The target is a helix-turn-helix transcriptional regulator from Ruoffia, possibly just one domain of it: MSMDHDACANLLKSISHPIRLSLVKVLSDCEEMSVGSIQKVLDLPQSTVSQQLMKLKQVNAVSTRREGTRIYYKLIDHRIKQIIEIL

The starting binder is a nanobody (VHH) of 123 residues: QVQLVETGGGLVQAGGSLRLSCAASGSTSGLYISGWFRQAPGKEREFVATILRKLGLTYYADSVKGRFTISRDNGKNMVYLQMHSLKPEDTAIYYCAASSSGDFTRADGYDYWGQGTQVTVSS

The predicted pose of the binder on its target:
Amino acid sequence: MSMDHDACANLLKSISHPIRLSLVKVLSDCEEMSVGSIQKVLDLPQSTVSQQLMKLKQVNAVSTRREGTRIYYKLIDHRIKQIIEIL
Amino acid sequence: QVQLVETGGGLVQAGGSLRLSCAASGSTSGLYISGWFRQAPGKEREFVATILRKLGLTYYADSVKGRFTISRDNGKNMVYLQMHSLKPEDTAIYYCAASSSGDFTRADGYDYWGQGTQVTVSS
Repeated sequence: MSMDHDACANLLKSISHPIRLSLVKVLSDCEEMSVGSIQKVLDLPQSTVSQQLMKLKQVNAVSTRREGTRIYYKLIDHRIKQIIEIL
Repeated sequence: QVQLVETGGGLVQAGGSLRLSCAASGSTSGLYISGWFRQAPGKEREFVATILRKLGLTYYADSVKGRFTISRDNGKNMVYLQMHSLKPEDTAIYYCAASSSGDFTRADGYDYWGQGTQVTVSS
């Protein structure tokens, strides 16, 4: 089912940032990944990774799973995944 | 089921080089992350390197940075570990590992493992 244009525009805005684009690219290359592992492969501060992942979560582009003290992120919006595959 | 087979181990002098290979076979379509671990006698298996297969992004343990390079050949389902400037402390059984998800510095984050190949570095 299609989303309305305002919702679609907000989704596209959520990945129109260099760091958030890198995050969705990494998450498209696996089923899920911990914040610590994302930080390591992108060589970014953990606080930066966490803040940007929360922005993706706010628009339902990613979901979280907690296991003890670790938080895993998963890309759940299939349209973002398809967009990344084109780029 | 996925099968991983390591080759390329052996005996080498300190300062020497060695290249390990890991061939993957079976149902490999869900494997996004490949890595190498090693285990010296009496020690726990330790992380060496990882590669994200699609993007090619890598991460290395501090003890091997600048000396080891992980790479892959997606067309052949191969992952490699090129080792340079080898030290006696690098002596271990090296294991190839693969997974669909990522807490890749921990052994329990990997679903599939090879049988291992011995690397011995003489002083």

Numbering runs sequentially along each chain, not by an antibody scheme. All structures and binding effects here come from computed models of the complex rather than measurements.

The site on the target centres on an acidic stretch, Asp29 to Ser34. Helical residues flank it, including Lys25, Val26, Ser37, Lys40 and Val41, and strand residues Arg70 and Tyr72 lie alongside. The binder's CDR1 and CDR2 loops approach Asp29 and the neighbouring helices, while CDR3 runs along the backbone of target Glu31 to Ser34.

Each design is compared with the template, the best sequence so far, which is initially the starting binder.

## Design 1: position 54

Swapping in threonine in place of Lys54, in CDR2, is predicted to weaken binding. Lysine packs against target Asp29 and makes a backbone hydrogen bond with it. Threonine also packs and hydrogen bonds there, but binder Leu55 and Arg106 lose contacts with target Asp29 and Arg70, respectively. Removing a positive charge beside an acid is a plausible cost. The template stands.

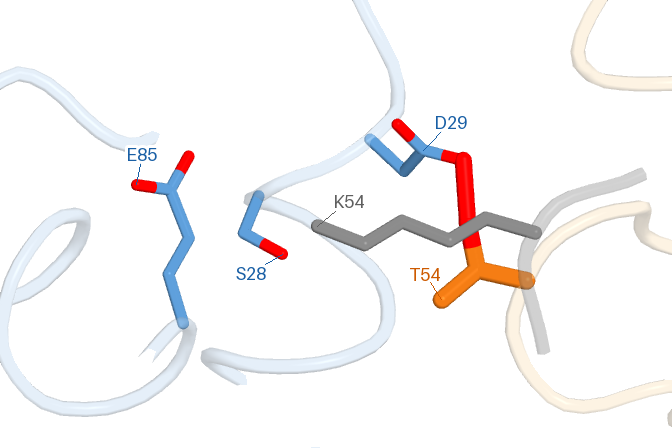
Threonine (orange) in place of Lys54 (gray), with target Ser28, Asp29 and Glu85 (blue). Here and below, any dashes link polar atoms that lie close in one sampled model; the description keeps to bonds found in a majority of the models.

## Design 2: position 101

Asparagine in place of Ser101, in CDR3, is flagged as a possible loss of predicted affinity. Serine rests against target Glu32, and asparagine reaches Glu31 too. Binder Phe104 also gains contact with target Lys40, and binder Asp108 forms a salt bridge with target Arg70. These gains do not explain the decline, though a larger side chain may fit this stretch poorly. Serine stays.

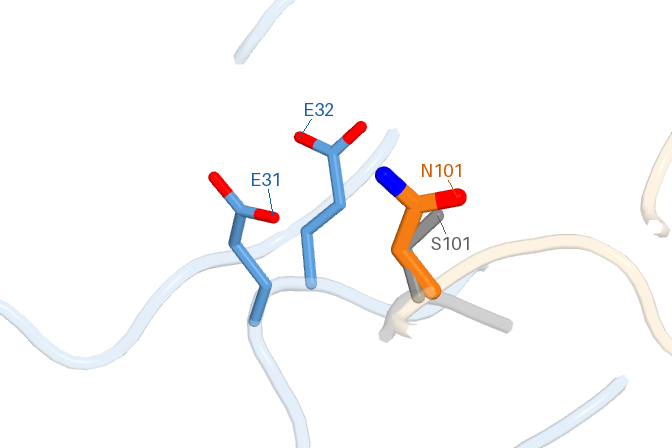
Asparagine in place of Ser101, with target Glu31 and Glu32.

## Design 3: position 55

If threonine is introduced in place of Leu55, in CDR2, binding is expected to stay about the same. Leucine lies against target Lys25, Val26 and Asp29, with a backbone hydrogen bond to Asp29. Threonine gives up Val26 but adds a hydrogen bond to Asp29, apparently an even exchange. The template keeps leucine.

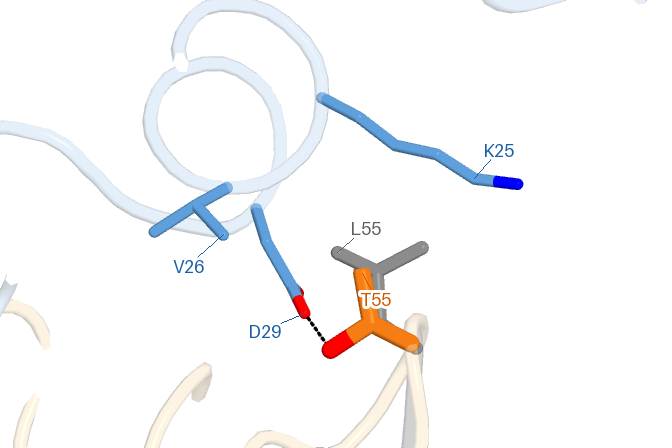
Threonine in place of Leu55, with target Lys25, Val26 and Asp29.

## Design 4: positions 55 and 103

With glutamine in place of Leu55 and threonine in place of Asp103, the model indicates greatly impaired binding. In the template, CDR3's Asp103 touches target Ser34 and Tyr72, hydrogen bonds to Ser37 and forms a salt bridge with Arg70. The variant cannot be placed reliably on the target, so its contacts are unknown and neither substitution can be blamed alone. Both are dropped.

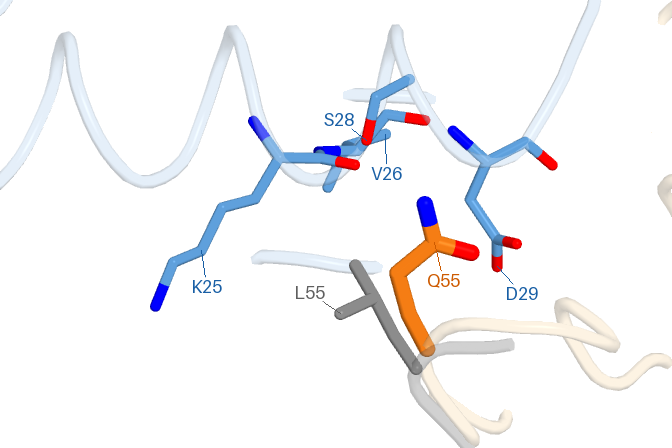
Glutamine in place of Leu55, laid onto the template's pose, with target Lys25, Val26, Ser28 and Asp29.

## Design 5: positions 55 and 104

Swapping in phenylalanine in place of Leu55 and leucine in place of Phe104 leaves an equally good predicted binder. The new ring trades target Val26 for Ile84. In CDR3, leucine retains Phe104's contacts with target Ser37 and Val41, adding Met33 and a backbone hydrogen bond to Ser37. Binder Thr105 gains a hydrogen bond to target Lys40. Both positions remain hydrophobic, which may explain the tolerance. Neither change is kept.

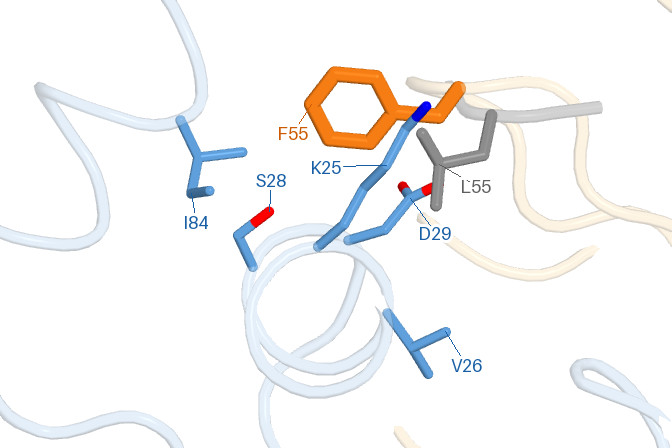
Phenylalanine in place of Leu55, with target Lys25, Val26, Asp29 and Ile84.

## Design 6: position 54

Arginine in place of Lys54 probably makes no difference to predicted affinity. It forms a salt bridge with target Asp29 where lysine made a backbone hydrogen bond, while binder Leu55 loses its packing on that aspartate. Set beside threonine, this suggests that either long, positive side chain will serve. Lysine remains.

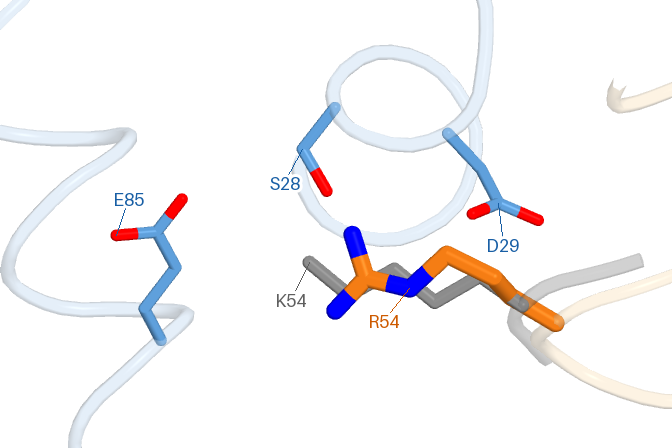
Arginine in place of Lys54, with target Ser28, Asp29 and Glu85.

## Design 7: position 101

If glycine is introduced in place of Ser101, binding is predicted to improve. Serine's packing on target Glu32 gives way to only glancing contact with Cys30 and Glu32. The binder's flanking Ser100 and Gly102 hydrogen bond to the target backbone, and glycine's flexibility and lack of bulk may ease that pairing. This design becomes the template.

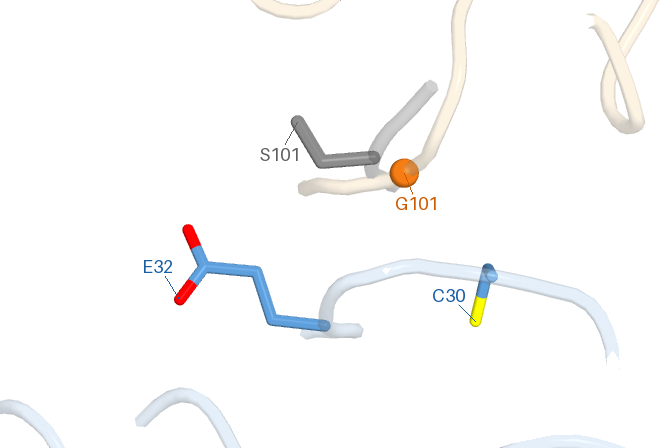
Glycine in place of Ser101, with target Cys30 and Glu32.

## Design 8: position 104

For isoleucine in place of Phe104, the model returns improved binding. In the current template, phenylalanine lies against target Ser37, Lys40 and Val41. Isoleucine retains only the packing and backbone hydrogen bond at Ser37, and binder Asp103 loses its packing on target Ser34. The contacts do not account for the gain; perhaps a compact, branched side chain sits more comfortably against this helix. Ile104 joins Gly101 in the template.

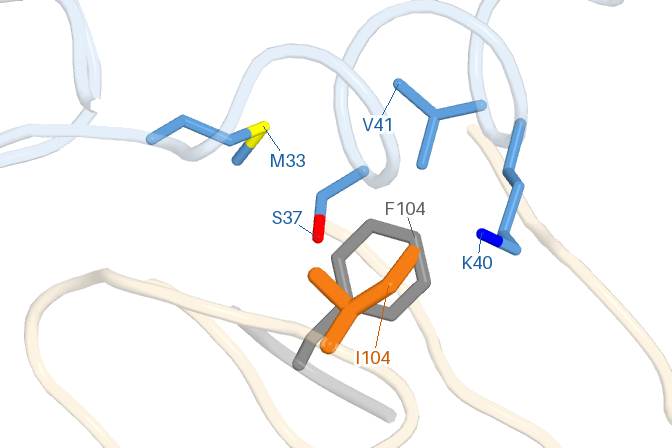
Isoleucine in place of Phe104, with target Met33, Ser37, Lys40 and Val41.

## Design 9: position 57

Swapping in valine in place of Leu57, in CDR2, gives a weaker predicted binder. Leucine only grazes target Val26, Val41 and Leu42. Valine packs against Val41, but binder Leu52 loses that same contact, so the hydrophobic cluster may be disturbed. New contacts from binder Tyr32 to target Glu31 and binder Asp108 to target Arg70 do not compensate. Leucine stays.

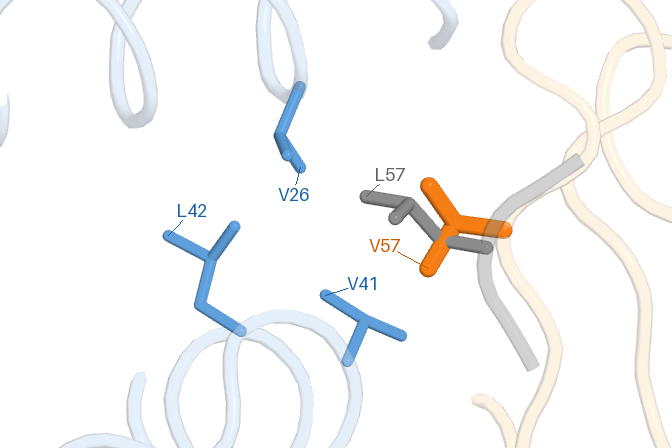
Valine in place of Leu57, with target Val26, Val41 and Leu42.

## Design 10: position 55

Threonine in place of Leu55, now on the updated template, registers as probably neutral for predicted affinity. Leucine here packs only against target Lys25 and Val26. Threonine again exchanges Val26 for polar interactions with target Asp29, suggesting that this position can work through either chemistry. The template is unchanged.

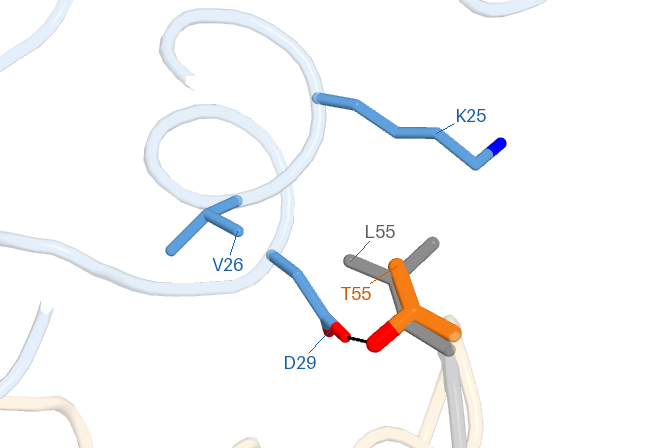
Threonine in place of Leu55, with target Lys25, Val26 and Asp29.

## Design 11: position 106

If tyrosine is introduced in place of Arg106, in CDR3, modelled binding stays about the same. Arginine lies against target Arg70, bringing two positive charges together. Tyrosine keeps the packing without the charge, and binder Asp103 and Thr105 gain hydrogen bonds to target Ser34 and Lys40, respectively. The repulsion apparently costs little, perhaps because water screens it. Arginine is retained.

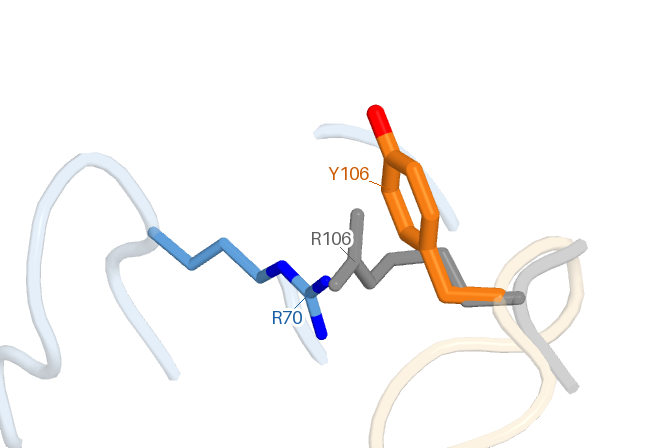
Tyrosine in place of Arg106, with target Arg70.

## Design 12: positions 54 and 57

With valine in place of Lys54 and arginine in place of Leu57, the model reports severely impaired binding. Valine still touches target Asp29 but cannot make the salt bridge that lysine forms in this template. Arginine goes beyond leucine's light contact, packing against target Val41 and Leu42 and hydrogen bonding to their backbone. The lost charge pair, a charge placed among hydrophobic residues, or both could be responsible. The pair is discarded.

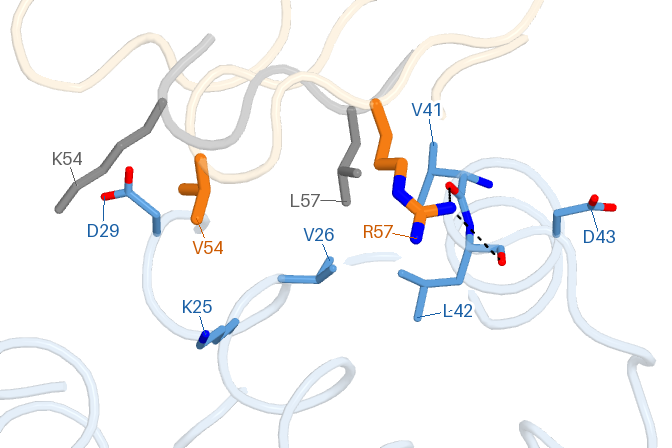
Arginine in place of Leu57 and valine in place of Lys54, with target Val26, Asp29, Val41 and Leu42.

## Design 13: position 59

Swapping in arginine in place of Tyr59, in CDR2, is expected to leave a much weaker binder. Both side chains pack against target Lys40, but a neutral ring can lie along a lysine without repelling it. Arginine's positive charge is the likely problem, and a new hydrogen bond from binder Thr105 to that lysine does not offset it. Tyrosine stays.

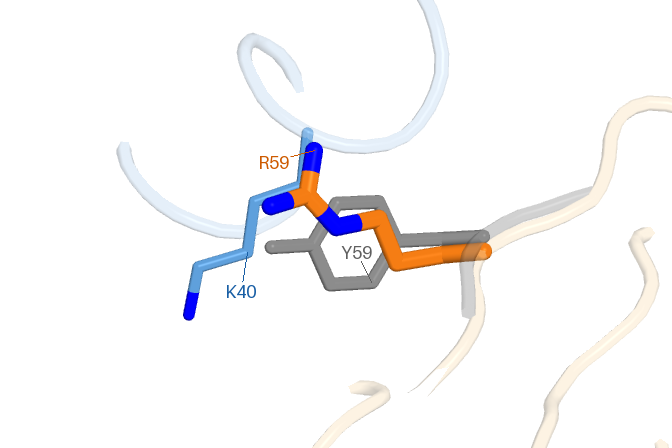
Arginine in place of Tyr59, with target Lys40.

## Design 14: position 52

Glutamine in place of Leu52, in CDR2, is marked as likely to leave computed affinity unchanged. Leucine packs against target Val26 and Val41. Glutamine instead touches target Asp29 and hydrogen bonds to the backbone of Val26 and Asp29, which seems to repay the lost hydrophobic contact. The template keeps leucine.

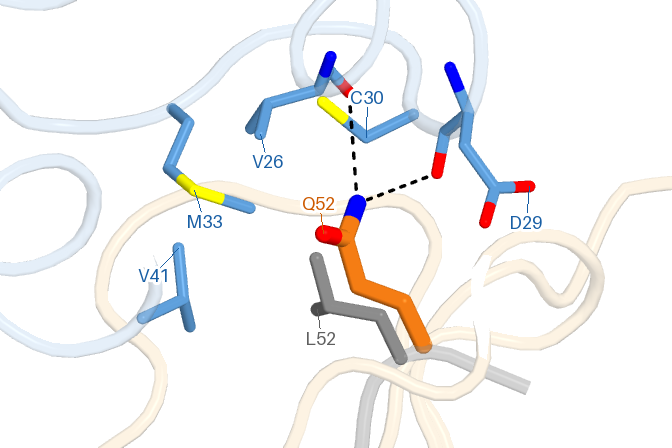
Glutamine in place of Leu52, with target Val26, Asp29, Met33 and Val41.

## Design 15: position 103

If leucine is introduced in place of Asp103, predicted binding weakens sharply. In this template, aspartate only skims target Ser34, Ser37, Arg70 and Tyr72, whereas leucine packs against the last two. Even so, a hydrophobic group probably suits these hydroxyls and the positive arginine far less than a carboxylate does. Design 4, which also removes the aspartate, is consistent with this. Asp103 remains.

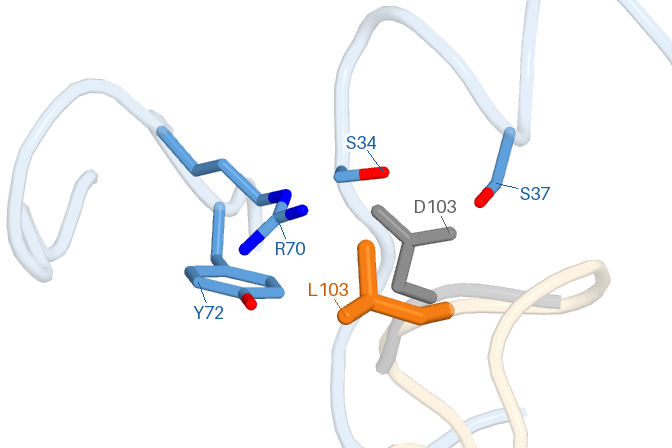
Leucine in place of Asp103, with target Ser34, Ser37, Arg70 and Tyr72.

## Design 16: position 101

For threonine in place of Gly101, the prediction is impaired binding. Threonine packs against target Glu31 and Glu32, where glycine makes little contact, and binder Asp103 gains a hydrogen bond to target Tyr72. As with asparagine, more contact accompanies a poorer result, suggesting that this position favors minimal bulk. Glycine is kept.

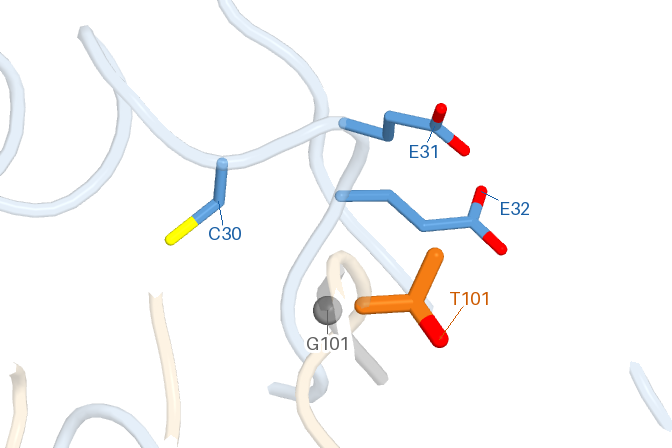
Threonine in place of Gly101, with target Cys30, Glu31 and Glu32.

## Design 17: positions 32 and 109

Swapping in lysine in place of Tyr32 and glutamate in place of Gly109 gives a stronger predicted binder. In CDR1, lysine preserves tyrosine's packing on target Asp29 and Cys30 and adds a salt bridge to Asp29. In CDR3, where glycine has no stable contact, glutamate packs against target Tyr72 and hydrogen bonds to it. Binder Ile33 now touches target Cys30, and binder Asp103 hydrogen bonds to target Ser34. Both substitutions look complementary, but their contributions cannot be separated. Both enter the template.

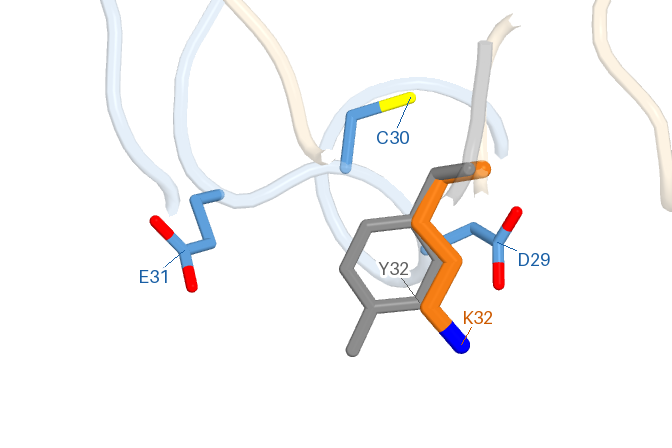
Lysine in place of Tyr32, with target Asp29, Cys30 and Glu31.

## Design 18: positions 55 and 102

Alanine in place of Leu55, with serine in place of Gly102, is flagged for a possible drop in predicted affinity. Alanine makes a backbone hydrogen bond to target Asp29 but loses leucine's packing on Lys25 and Val26. Serine preserves glycine's backbone bonds to target Glu32 and Ser34 and touches Tyr72, while binder Glu109 and Asp103 lose their packing on target Tyr72 and Ser34, respectively. Lost hydrophobic contact or crowding in CDR3 could each contribute. Neither substitution is kept.

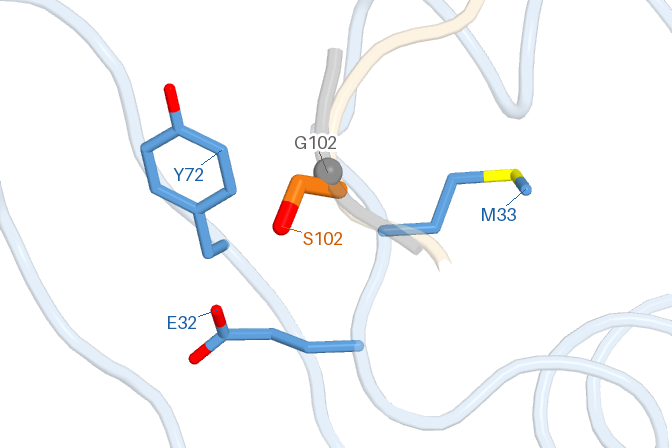
Serine in place of Gly102, with target Glu32, Met33 and Tyr72.

## Design 19: positions 52 and 54

If tryptophan is introduced in place of Leu52 and asparagine in place of Lys54, binding is expected to weaken. Tryptophan keeps target Val41 but trades Val26 for Met33, which binder Ile33 now touches too. Asparagine packs against target Asp29, as lysine does, and adds a hydrogen bond while removing the positive charge. The result echoes threonine at 54, although tryptophan's bulk may also matter. The template stands.

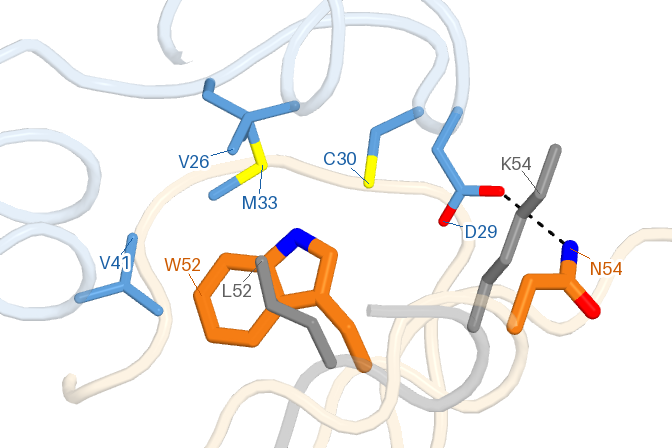
Tryptophan in place of Leu52 and asparagine in place of Lys54, with target Val26, Asp29, Met33 and Val41.

## The resulting binder

The best overall is design 17, which carries Lys32, Gly101, Ile104 and Glu109. Its interface is modelled with confidence, and its predicted binding is far better than that of the starting nanobody.

Its sequence is: QVQLVETGGGLVQAGGSLRLSCAASGSTSGLKISGWFRQAPGKEREFVATILRKLGLTYYADSVKGRFTISRDNGKNMVYLQMHSLKPEDTAIYYCAASSGGDITRADEYDYWGQGTQVTVSS

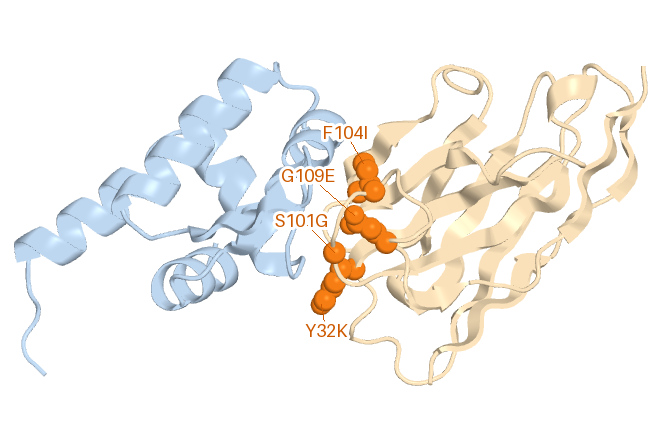
The whole final complex, with the target pale blue, the binder pale orange and side chains that differ from the start as orange spheres.

Around target Asp29, the predictions favor positive charge: lysine or arginine at binder position 54, and lysine at 32, tested only together with Glu109. Along target Glu31 to Ser34, they favor backbone pairing through binder Ser100 and Gly102, with glycine between them. Near target Ser34, Arg70 and Tyr72, they favor acidic side chains, namely binder Asp103 and the accompanying Glu109.

On the target's helices, the preferred arrangement has binder Ile104 against Ser37, a neutral Tyr59 against Lys40, and leucines at 52, 55 and 57 over the patch around Val26 and Val41. Glutamine at 52 and threonine at 55 are tolerated, apparently because they supply hydrogen bonds, and tyrosine serves as well as arginine at 106.

The models argue against added bulk at binder position 101, leucine at 103, valine at 57, arginine at 59 and loss of the positive charge at 54. On this target, a side chain's size and charge are better guides to predicted binding than how many residues it touches.